# Notebook: a nanobody against archaeal SRP19

The target is the signal recognition particle 19 kDa protein from Archaea.

Target sequence: MARREYNDIILWPEYFDSGISRKKGRRVSKELSVTSPSCEDIFNVCRRLSLNPELEKGRAHPSRWYDPKGRVKVMKKFSKSETIIKVAKALSSRKK

Starting nanobody, numbered sequentially along the chain like the target: EVQLVESGGGLVQAGGSLRLSCVASGITIKGNILAWYRQPPGNERDWVATITGSQTNAADSVKGRFTVSRDNAKNTLYLQMNSLEPEDTATYYCWDLDSAIWGQGTLVTVSS

Predicted starting complex, target first:
Amino acid sequence: MARREYNDIILWPEYFDSGISRKKGRRVSKELSVTSPSCEDIFNVCRRLSLNPELEKGRAHPSRWYDPKGRVKVMKKFSKSETIIKVAKALSSRKK
Amino acid sequence: EVQLVESGGGLVQAGGSLRLSCVASGITIKGNILAWYRQPPGNERDWVATITGSQTNAADSVKGRFTVSRDNAKNTLYLQMNSLEPEDTATYYCWDLDSAIWGQGTLVTVSS
């Protein structure tokens, strides 16, 4: 395993948030999104998926600098696009 | 048509072992992210263990006792459960992340 900063994928809560427009940072369809996901939720999902996550509280998405919601760094095992979709699916798997 | 079929559940005494199987059809499990969840009576579905490529992870409550594995030739996911406790009583489900398909579940009852 090589944990290097230039190989890590950054996952922002905005990527998965049903209340955020794509212009403001959402990266998945509303069908795959969840309401107000925390960076802790994302971290736990990434841990379950064995993506070697690191939680970085206090960081703000560049387009939303005024609202720091944290971020999660994960080891790159899939492309960034694939990783985002996999995490979104795992975040929503708690629905019945 | 994608299907996941769990089997191997049953009644077992505390301290015993069971191996659960999840046979997939309509998808190839090689390379997929697959997981076991369980739903105790009257409770929400809880994550148990996940296999991602060759790596596995398990919930703290079962770590060291439960092992997830897969047999690509049989297109089957396994959960080996050792040192079973009454708190492990639940319906166990397998889940494929990419297809988002759940199996129907297999009941495990652990008696003291």

Nothing here has been tested at the bench: the structures, and every effect on binding, are a model's predictions.

## 1. Thr56 to Ile, Asn57 to Thr

Both mutations sit in the binder's CDR2. In the starting design, Thr56 only grazes the target's Ser50, while the side chain of Asn57 hydrogen-bonds to the backbone of the target's Arg47.

The candidate is predicted to bind better than the start, and both mutations carry forward. Ile56 has no steady contact. Thr57 now hydrogen-bonds through its side chain to the backbone of Arg48 and rests against Arg48 and Ser50. Nearby, the binder's Gln55 gains contact with Ser50, while its Thr50 loses a hydrogen bond to the Arg48 backbone. Threonine's mix of hydroxyl and methyl may suit this spot, though the pair is not separated.

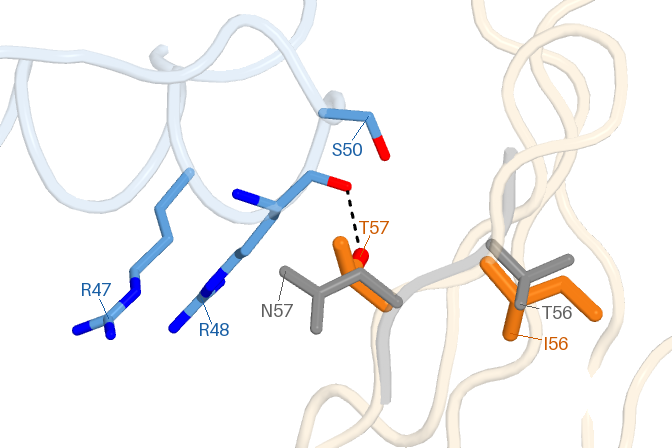
Close-up of Asn57 to Thr and Thr56 to Ile, with the old side chains in gray, the new ones in orange and the target's Arg47, Arg48 and Ser50 in blue. The close-ups each come from a single predicted structure, whose polar contacts are dashed; only those that persist from model to model count as bonds in the text.

## 2. Thr52 to Pro, Ile56 to Arg

These are two more CDR2 mutations. Thr52 lies against the target's Leu49 and hydrogen-bonds through its side chain to that residue's backbone. Ile56 touches nothing steadily.

This candidate is predicted to bind far worse, so the best design so far stays as it was. The model finds no reliable placement for the complex, which leaves no new contacts to read. One plausible reason is that Arg56 brings positive charge towards a target surface already rich in arginine and lysine. Proline's rigid ring could equally be at fault, and nothing here tells the two apart.

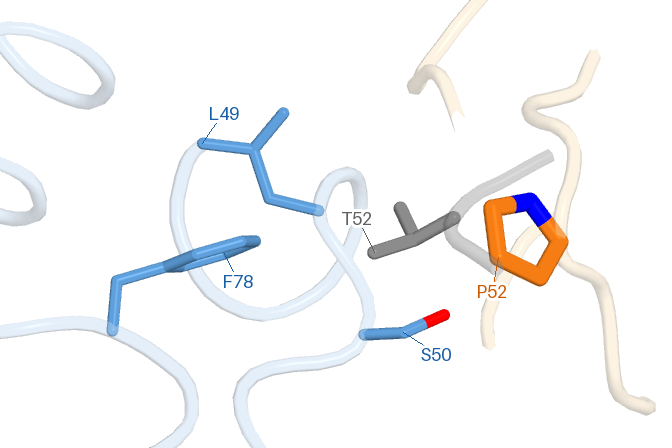
Close-up of Thr52 to Pro, with the target's Leu49, Ser50 and Phe78.

## 3. Thr50 to Ile, Leu97 to Glu

One mutation is in CDR2 and the other in CDR3. Thr50 rests on the target's Arg48. Leu97 reaches three target residues: Leu49, Lys86 and Lys89.

Predicted binding is far worse, and neither mutation is kept. Again the model cannot settle the complex into a trustworthy arrangement. Glutamate's charge might look welcome beside two lysines, but it also replaces a greasy side chain next to Leu49, and that loss may matter more. The part played by Ile50 remains unknown.

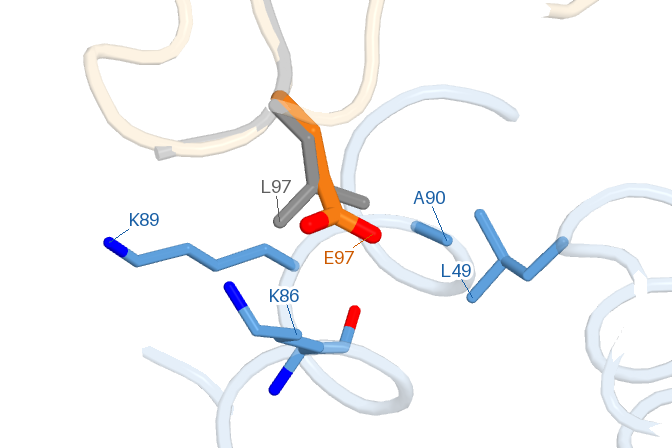
Close-up of Leu97 to Glu, laid onto the earlier design's pose, with the target's Leu49, Lys86, Lys89 and Ala90.

## 4. Leu97 to Phe, Asp98 to Glu

Here two CDR3 neighbors change together. Leu97 contacts the target's Leu49, Lys86 and Lys89. Asp98 forms a salt bridge with Lys86, and its backbone hydrogen-bonds to Lys89.

The candidate is predicted to bind far worse than the best design so far, which is retained. No dependable pose emerges. Both replacements keep the character of the original, greasy for greasy and acidic for acidic, but both are larger. Size may therefore be the problem, at one position or both.

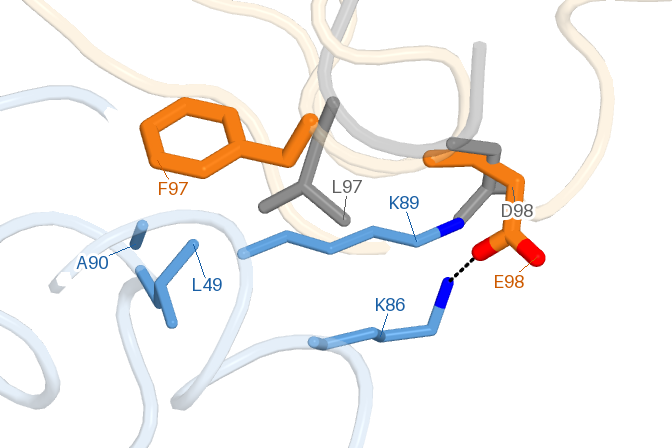
Close-up of Leu97 to Phe and Asp98 to Glu, with the target's Leu49, Lys86, Lys89 and Ala90.

## 5. Ile56 to Thr, Thr57 to Asp

The first mutation restores the starting residue at position 56, where Ile56 has no steady contact. The second replaces Thr57, whose side chain hydrogen-bonds to the backbone of the target's Arg48 and which also touches Arg48 and Ser50.

Far worse binding is predicted, and the best design so far does not change. The model offers no reliable placement. Since the starting design carried Thr56, suspicion leans towards Asp57, without proof. The contacts do not explain the result: a negative charge near Arg48 might have been expected to help.

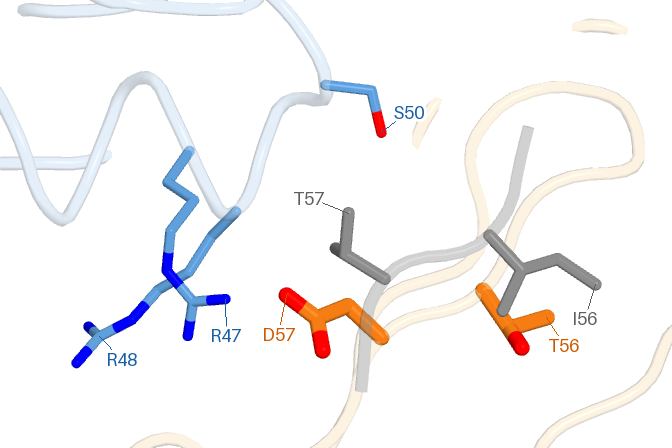
Close-up of Thr57 to Asp and Ile56 to Thr, with the target's Arg47, Arg48 and Ser50.

## 6. Lys30 to Ser, Thr52 to Val

Lys30, in CDR1, has no steady contact with the target. Thr52, in CDR2, touches the target's Leu49 and hydrogen-bonds through its side chain to the Leu49 backbone.

This candidate is predicted to bind better, and it becomes the best design so far with both mutations aboard. Val52 keeps its contact with Leu49 but gives up the hydrogen bond; Ser30 still touches nothing steadily. A greasy valine may simply suit a leucine neighbor better than threonine does. Removing a positive charge at position 30 could also contribute, and the two effects are not separated.

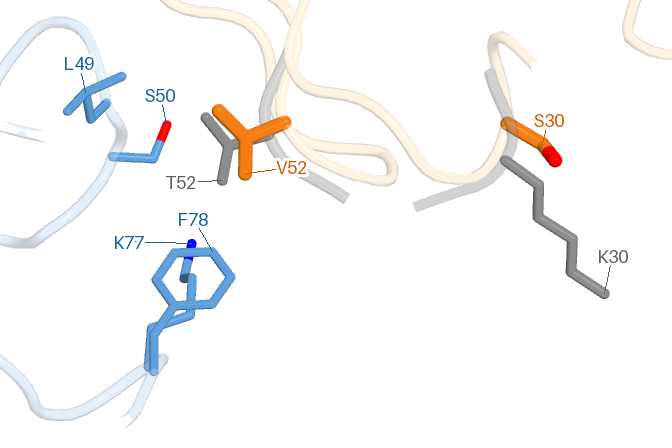
Close-up of Thr52 to Val and Lys30 to Ser, with the target's Leu49, Ser50, Lys77 and Phe78.

## 7. Ala58 to Tyr, Ala100 to Ser

Ala58 is in CDR2 and Ala100 in CDR3. Neither has a steady contact with the target.

The pair is predicted to bind better, so both mutations are carried forward. The new contacts are modest: Tyr58 brushes the target's Arg47, and Ser100 brushes Lys89. Elsewhere, the binder's Ile33 loses its contact with Leu49. The larger side chains may help by reaching parts of the target that alanine cannot, but such light touches explain only a little of the gain.

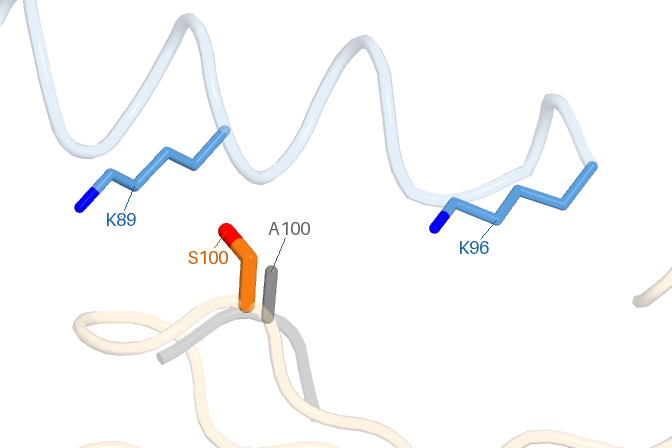
Close-up of Ala100 to Ser, with the target's Lys89 and Lys96.

## 8. Val52 to Thr, Ser100 to Ala

Both positions return to their starting residues. Val52 lies against the target's Leu49, and Ser100 lightly touches Lys89.

The candidate is predicted to bind worse, and the best design so far keeps Val52 and Ser100. Thr52 recovers its side-chain hydrogen bond to the Leu49 backbone while still touching Leu49, and Ala100 touches nothing steadily. An added hydrogen bond evidently does not rescue the prediction, perhaps because valine's greasier surface is worth more beside Leu49. The loss of Ser100 may share the blame.

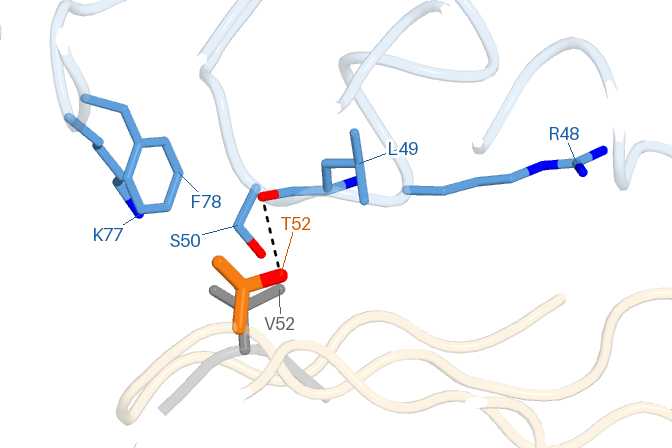
Close-up of Val52 to Thr, with the target's Arg48, Leu49, Ser50, Lys77 and Phe78.

## 9. Thr57 to Val, Ser100 to Asp

Thr57 rests on the target's Arg48, with its side chain hydrogen-bonded to the Arg48 backbone. Ser100 only skims Lys89.

Predicted binding is about the same, and the best design so far remains in place. Val57 shifts its contact to the target's Ser50, while Asp100 forms a salt bridge with Lys96. The binder's Thr50 regains a hydrogen bond to the Arg48 backbone, and its Gln55 loses contact with Ser50. The new salt bridge may be offset by the loss of Thr57's hydrogen bond.

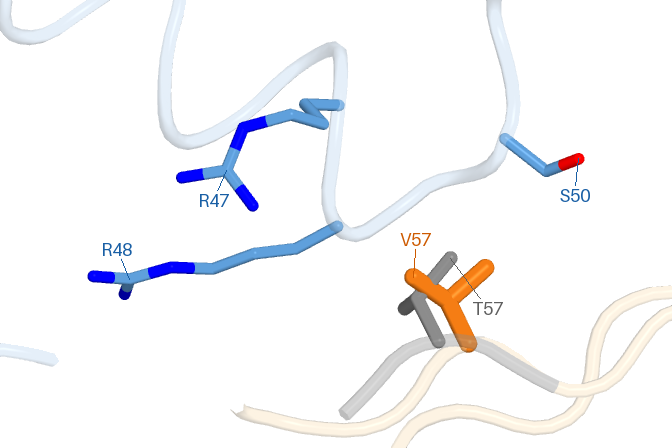
Close-up of Thr57 to Val, with the target's Arg47, Arg48 and Ser50.

## 10. Ile33 to Thr, Val52 to Leu

Ile33, in CDR1, sits against the target's Lys86. Val52, in CDR2, sits against Leu49.

This candidate is predicted to bind far worse and is set aside. Thr33 makes only faint contact with Leu49 and Lys86, and Leu52 touches Phe78 instead of Leu49. The binder's Thr50 gains a hydrogen bond to the Arg48 backbone, while its Thr57 exchanges its own bond there for one to Ser50. The extra length of leucine may disturb the snug contact valine makes, but weaker contact from Thr33 is just as possible a cause.

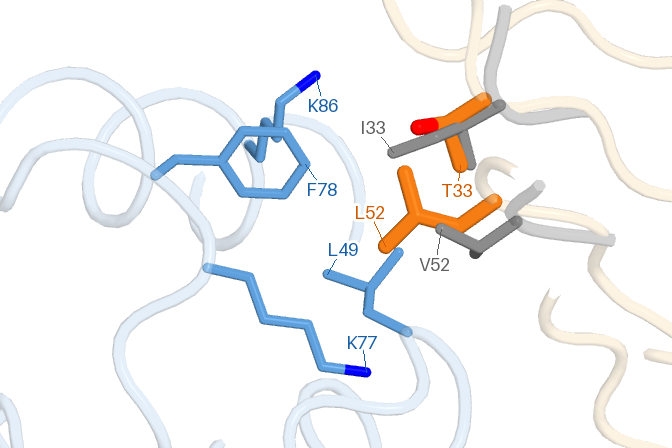
Close-up of Val52 to Leu and Ile33 to Thr, with the target's Leu49, Lys77, Phe78 and Lys86.

## 11. Thr57 to Tyr, Leu97 to Gln

Thr57 contacts the target's Arg48 and hydrogen-bonds to its backbone. Leu97 touches Leu49, Lys86 and Lys89.

Predicted binding drops to far worse, leaving the best design so far untouched. The model gives no convincing pose. Glutamine is polar where leucine is greasy, so it may be a poor partner for Leu49. Tyrosine is also much bulkier than threonine, and the two mutations cannot be judged apart.

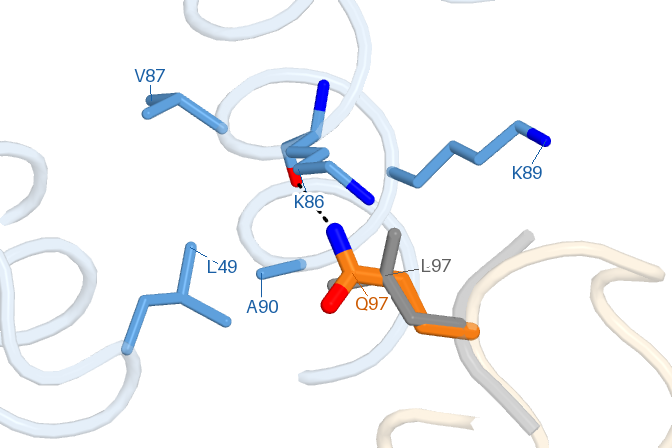
Close-up of Leu97 to Gln, with the target's Leu49, Lys86, Val87, Lys89 and Ala90.

## 12. Tyr58 to Pro, Asp98 to Trp

Tyr58 lightly touches the target's Arg47. Asp98 holds Lys86 in a salt bridge, and its backbone hydrogen-bonds to Lys89.

The outcome is far worse predicted binding, and neither mutation is kept. Pro58 still grazes Arg47. Trp98 retains the backbone hydrogen bond to Lys89 but has no salt bridge. Around them, the binder's Leu97 loses Leu49 while Ile33 regains it, Thr50 bonds to the Arg48 backbone, and Thr57 leaves Arg48 to bond with Ser50. Losing the negative charge opposite Lys86 is the likeliest reason, though Pro58 is not cleared.

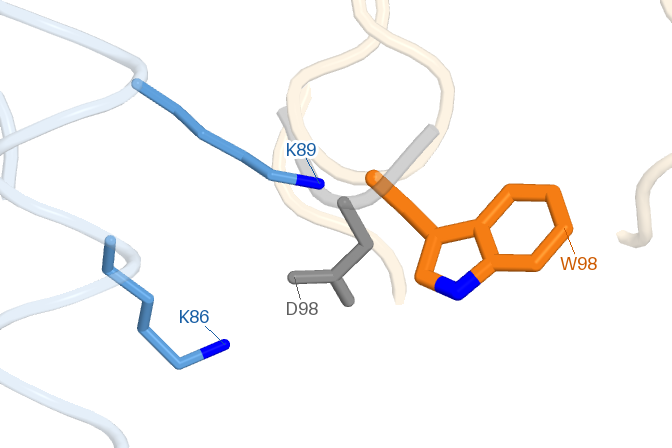
Close-up of Asp98 to Trp, with the target's Lys86 and Lys89.

## 13. Leu97 to Phe, Ser100 to Asn

Phenylalanine returns to position 97, now with a different partner. Leu97 contacts the target's Leu49, Lys86 and Lys89; Ser100 just meets Lys89.

Once more the candidate is predicted to bind far worse, and the best design so far stands. No trustworthy arrangement of the complex appears. Phe97 is as greasy as leucine but larger, so lack of room is a reasonable inference. Asn100 adds some uncertainty.

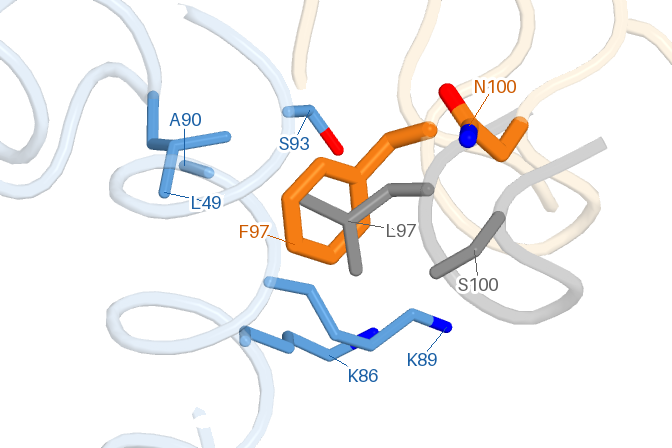
Close-up of Leu97 to Phe and Ser100 to Asn, with the target's Leu49, Lys86, Lys89, Ala90 and Ser93.

## 14. Thr50 to Leu, Ser100 to Phe

Thr50 lies on the target's Arg48, and Ser100 has a faint contact with Lys89.

The pair is predicted to bind worse, so Thr50 and Ser100 remain. Leu50 moves to the target's Leu49, and Phe100 makes fuller contact with Lys89. The binder's Ile33 also gains Leu49, but its Leu97 loses it. The larger side chains may push Leu97 out of its place, so that new contacts come at the cost of an established one.

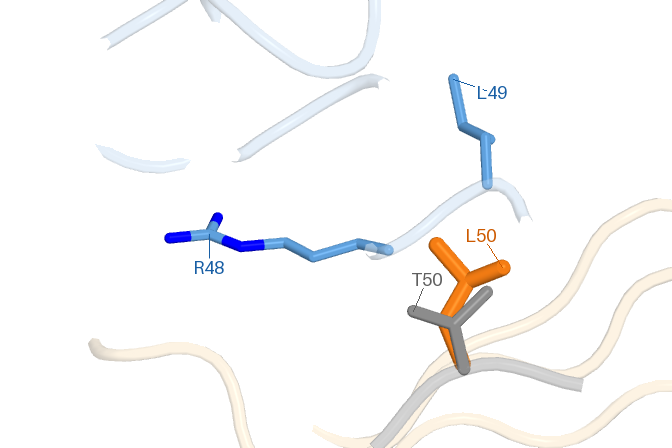
Close-up of Thr50 to Leu, with the target's Arg48 and Leu49.

## 15. Val52 to Asp, Leu97 to Thr

Both original residues touch the target's Leu49; Leu97 also reaches Lys86 and Lys89.

Far worse binding is predicted, and the best design so far holds. The complex has no reliable modelled pose. Both mutations replace a greasy side chain with a more polar one beside Leu49, which is a likely reason for the loss, although their shares cannot be divided.

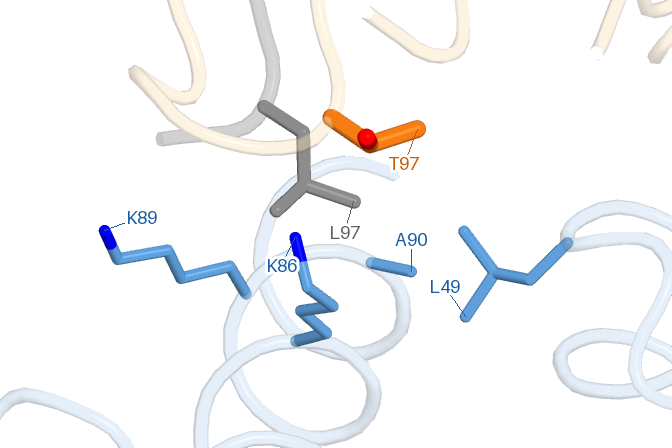
Close-up of Leu97 to Thr, with the target's Leu49, Lys86, Lys89 and Ala90.

## 16. Tyr58 to Asp, Leu97 to Phe

Tyr58 brushes the target's Arg47, and Leu97 contacts Leu49, Lys86 and Lys89.

This candidate, too, is predicted to bind far worse, and its mutations are dropped. The model again fails to place the complex dependably. A negative charge near Arg47 offers no obvious reason for harm, so the size of Phe97 is the more natural suspect, as it is with the other partners tried beside it.

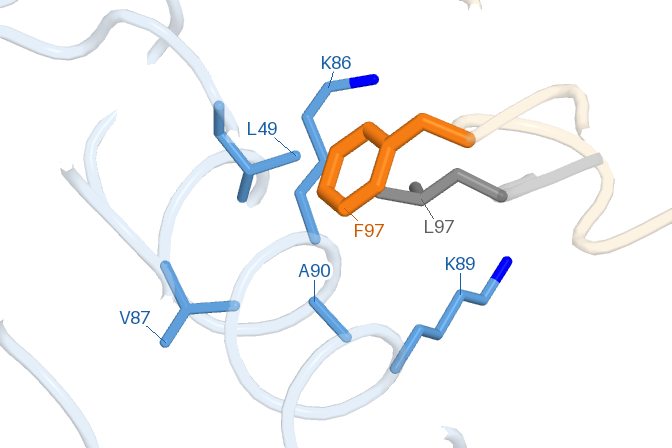
Close-up of Leu97 to Phe, with the target's Leu49, Lys86, Val87, Lys89 and Ala90.

## The overall best and what this target wants

The overall best is candidate 7, which carries Ser30, Val52, Ile56, Thr57, Tyr58 and Ser100. It is predicted to bind far better than the start, and its modelled interface deserves moderate confidence.

Final design: EVQLVESGGGLVQAGGSLRLSCVASGITISGNILAWYRQPPGNERDWVATIVGSQITYADSVKGRFTVSRDNAKNTLYLQMNSLEPEDTATYYCWDLDSSIWGQGTLVTVSS

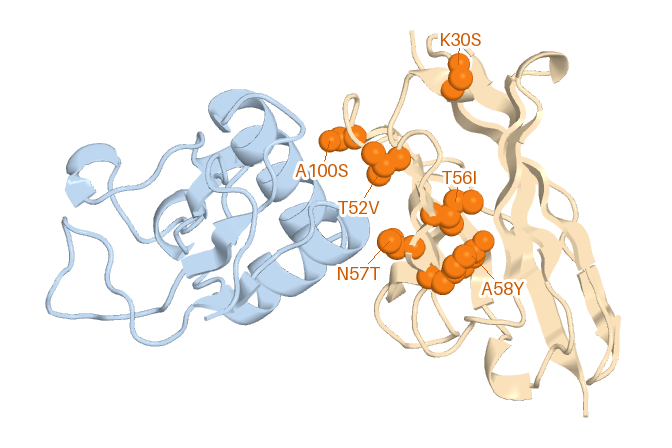
The whole final complex, with the target in pale blue, the binder in pale orange and the side chains that differ from the start as orange spheres.

The predictions favor a compact, greasy center with charge and hydrogen bonds around it. At binder position 97, leucine meets the target's Leu49, Lys86 and Lys89. Glutamate, glutamine, threonine and phenylalanine all fare far worse there, always alongside another mutation, so the advice is to keep leucine and avoid both polar and larger replacements. Position 52 favors valine against Leu49; threonine looks weaker, and proline, leucine and aspartate appear in candidates that do far worse.

At position 98, aspartate pairs with Lys86. Neither glutamate nor tryptophan succeeds, which suggests that both charge and size matter, though neither was tried alone. Position 57 favors a small side chain: threonine serves well and valine may be tolerated, while aspartate and tyrosine are best avoided. Threonine at 50 and isoleucine at 33 also look worth keeping, on thinner evidence.

Position 100 is more open. Serine is favored, and aspartate holds level while reaching Lys96, which makes it a reasonable starting point for further designs. Added positive charge is a risk on so basic a surface, as the candidate with Arg56 hints. Trp47 and Trp95 also contact the target but were never varied, so their importance remains untested.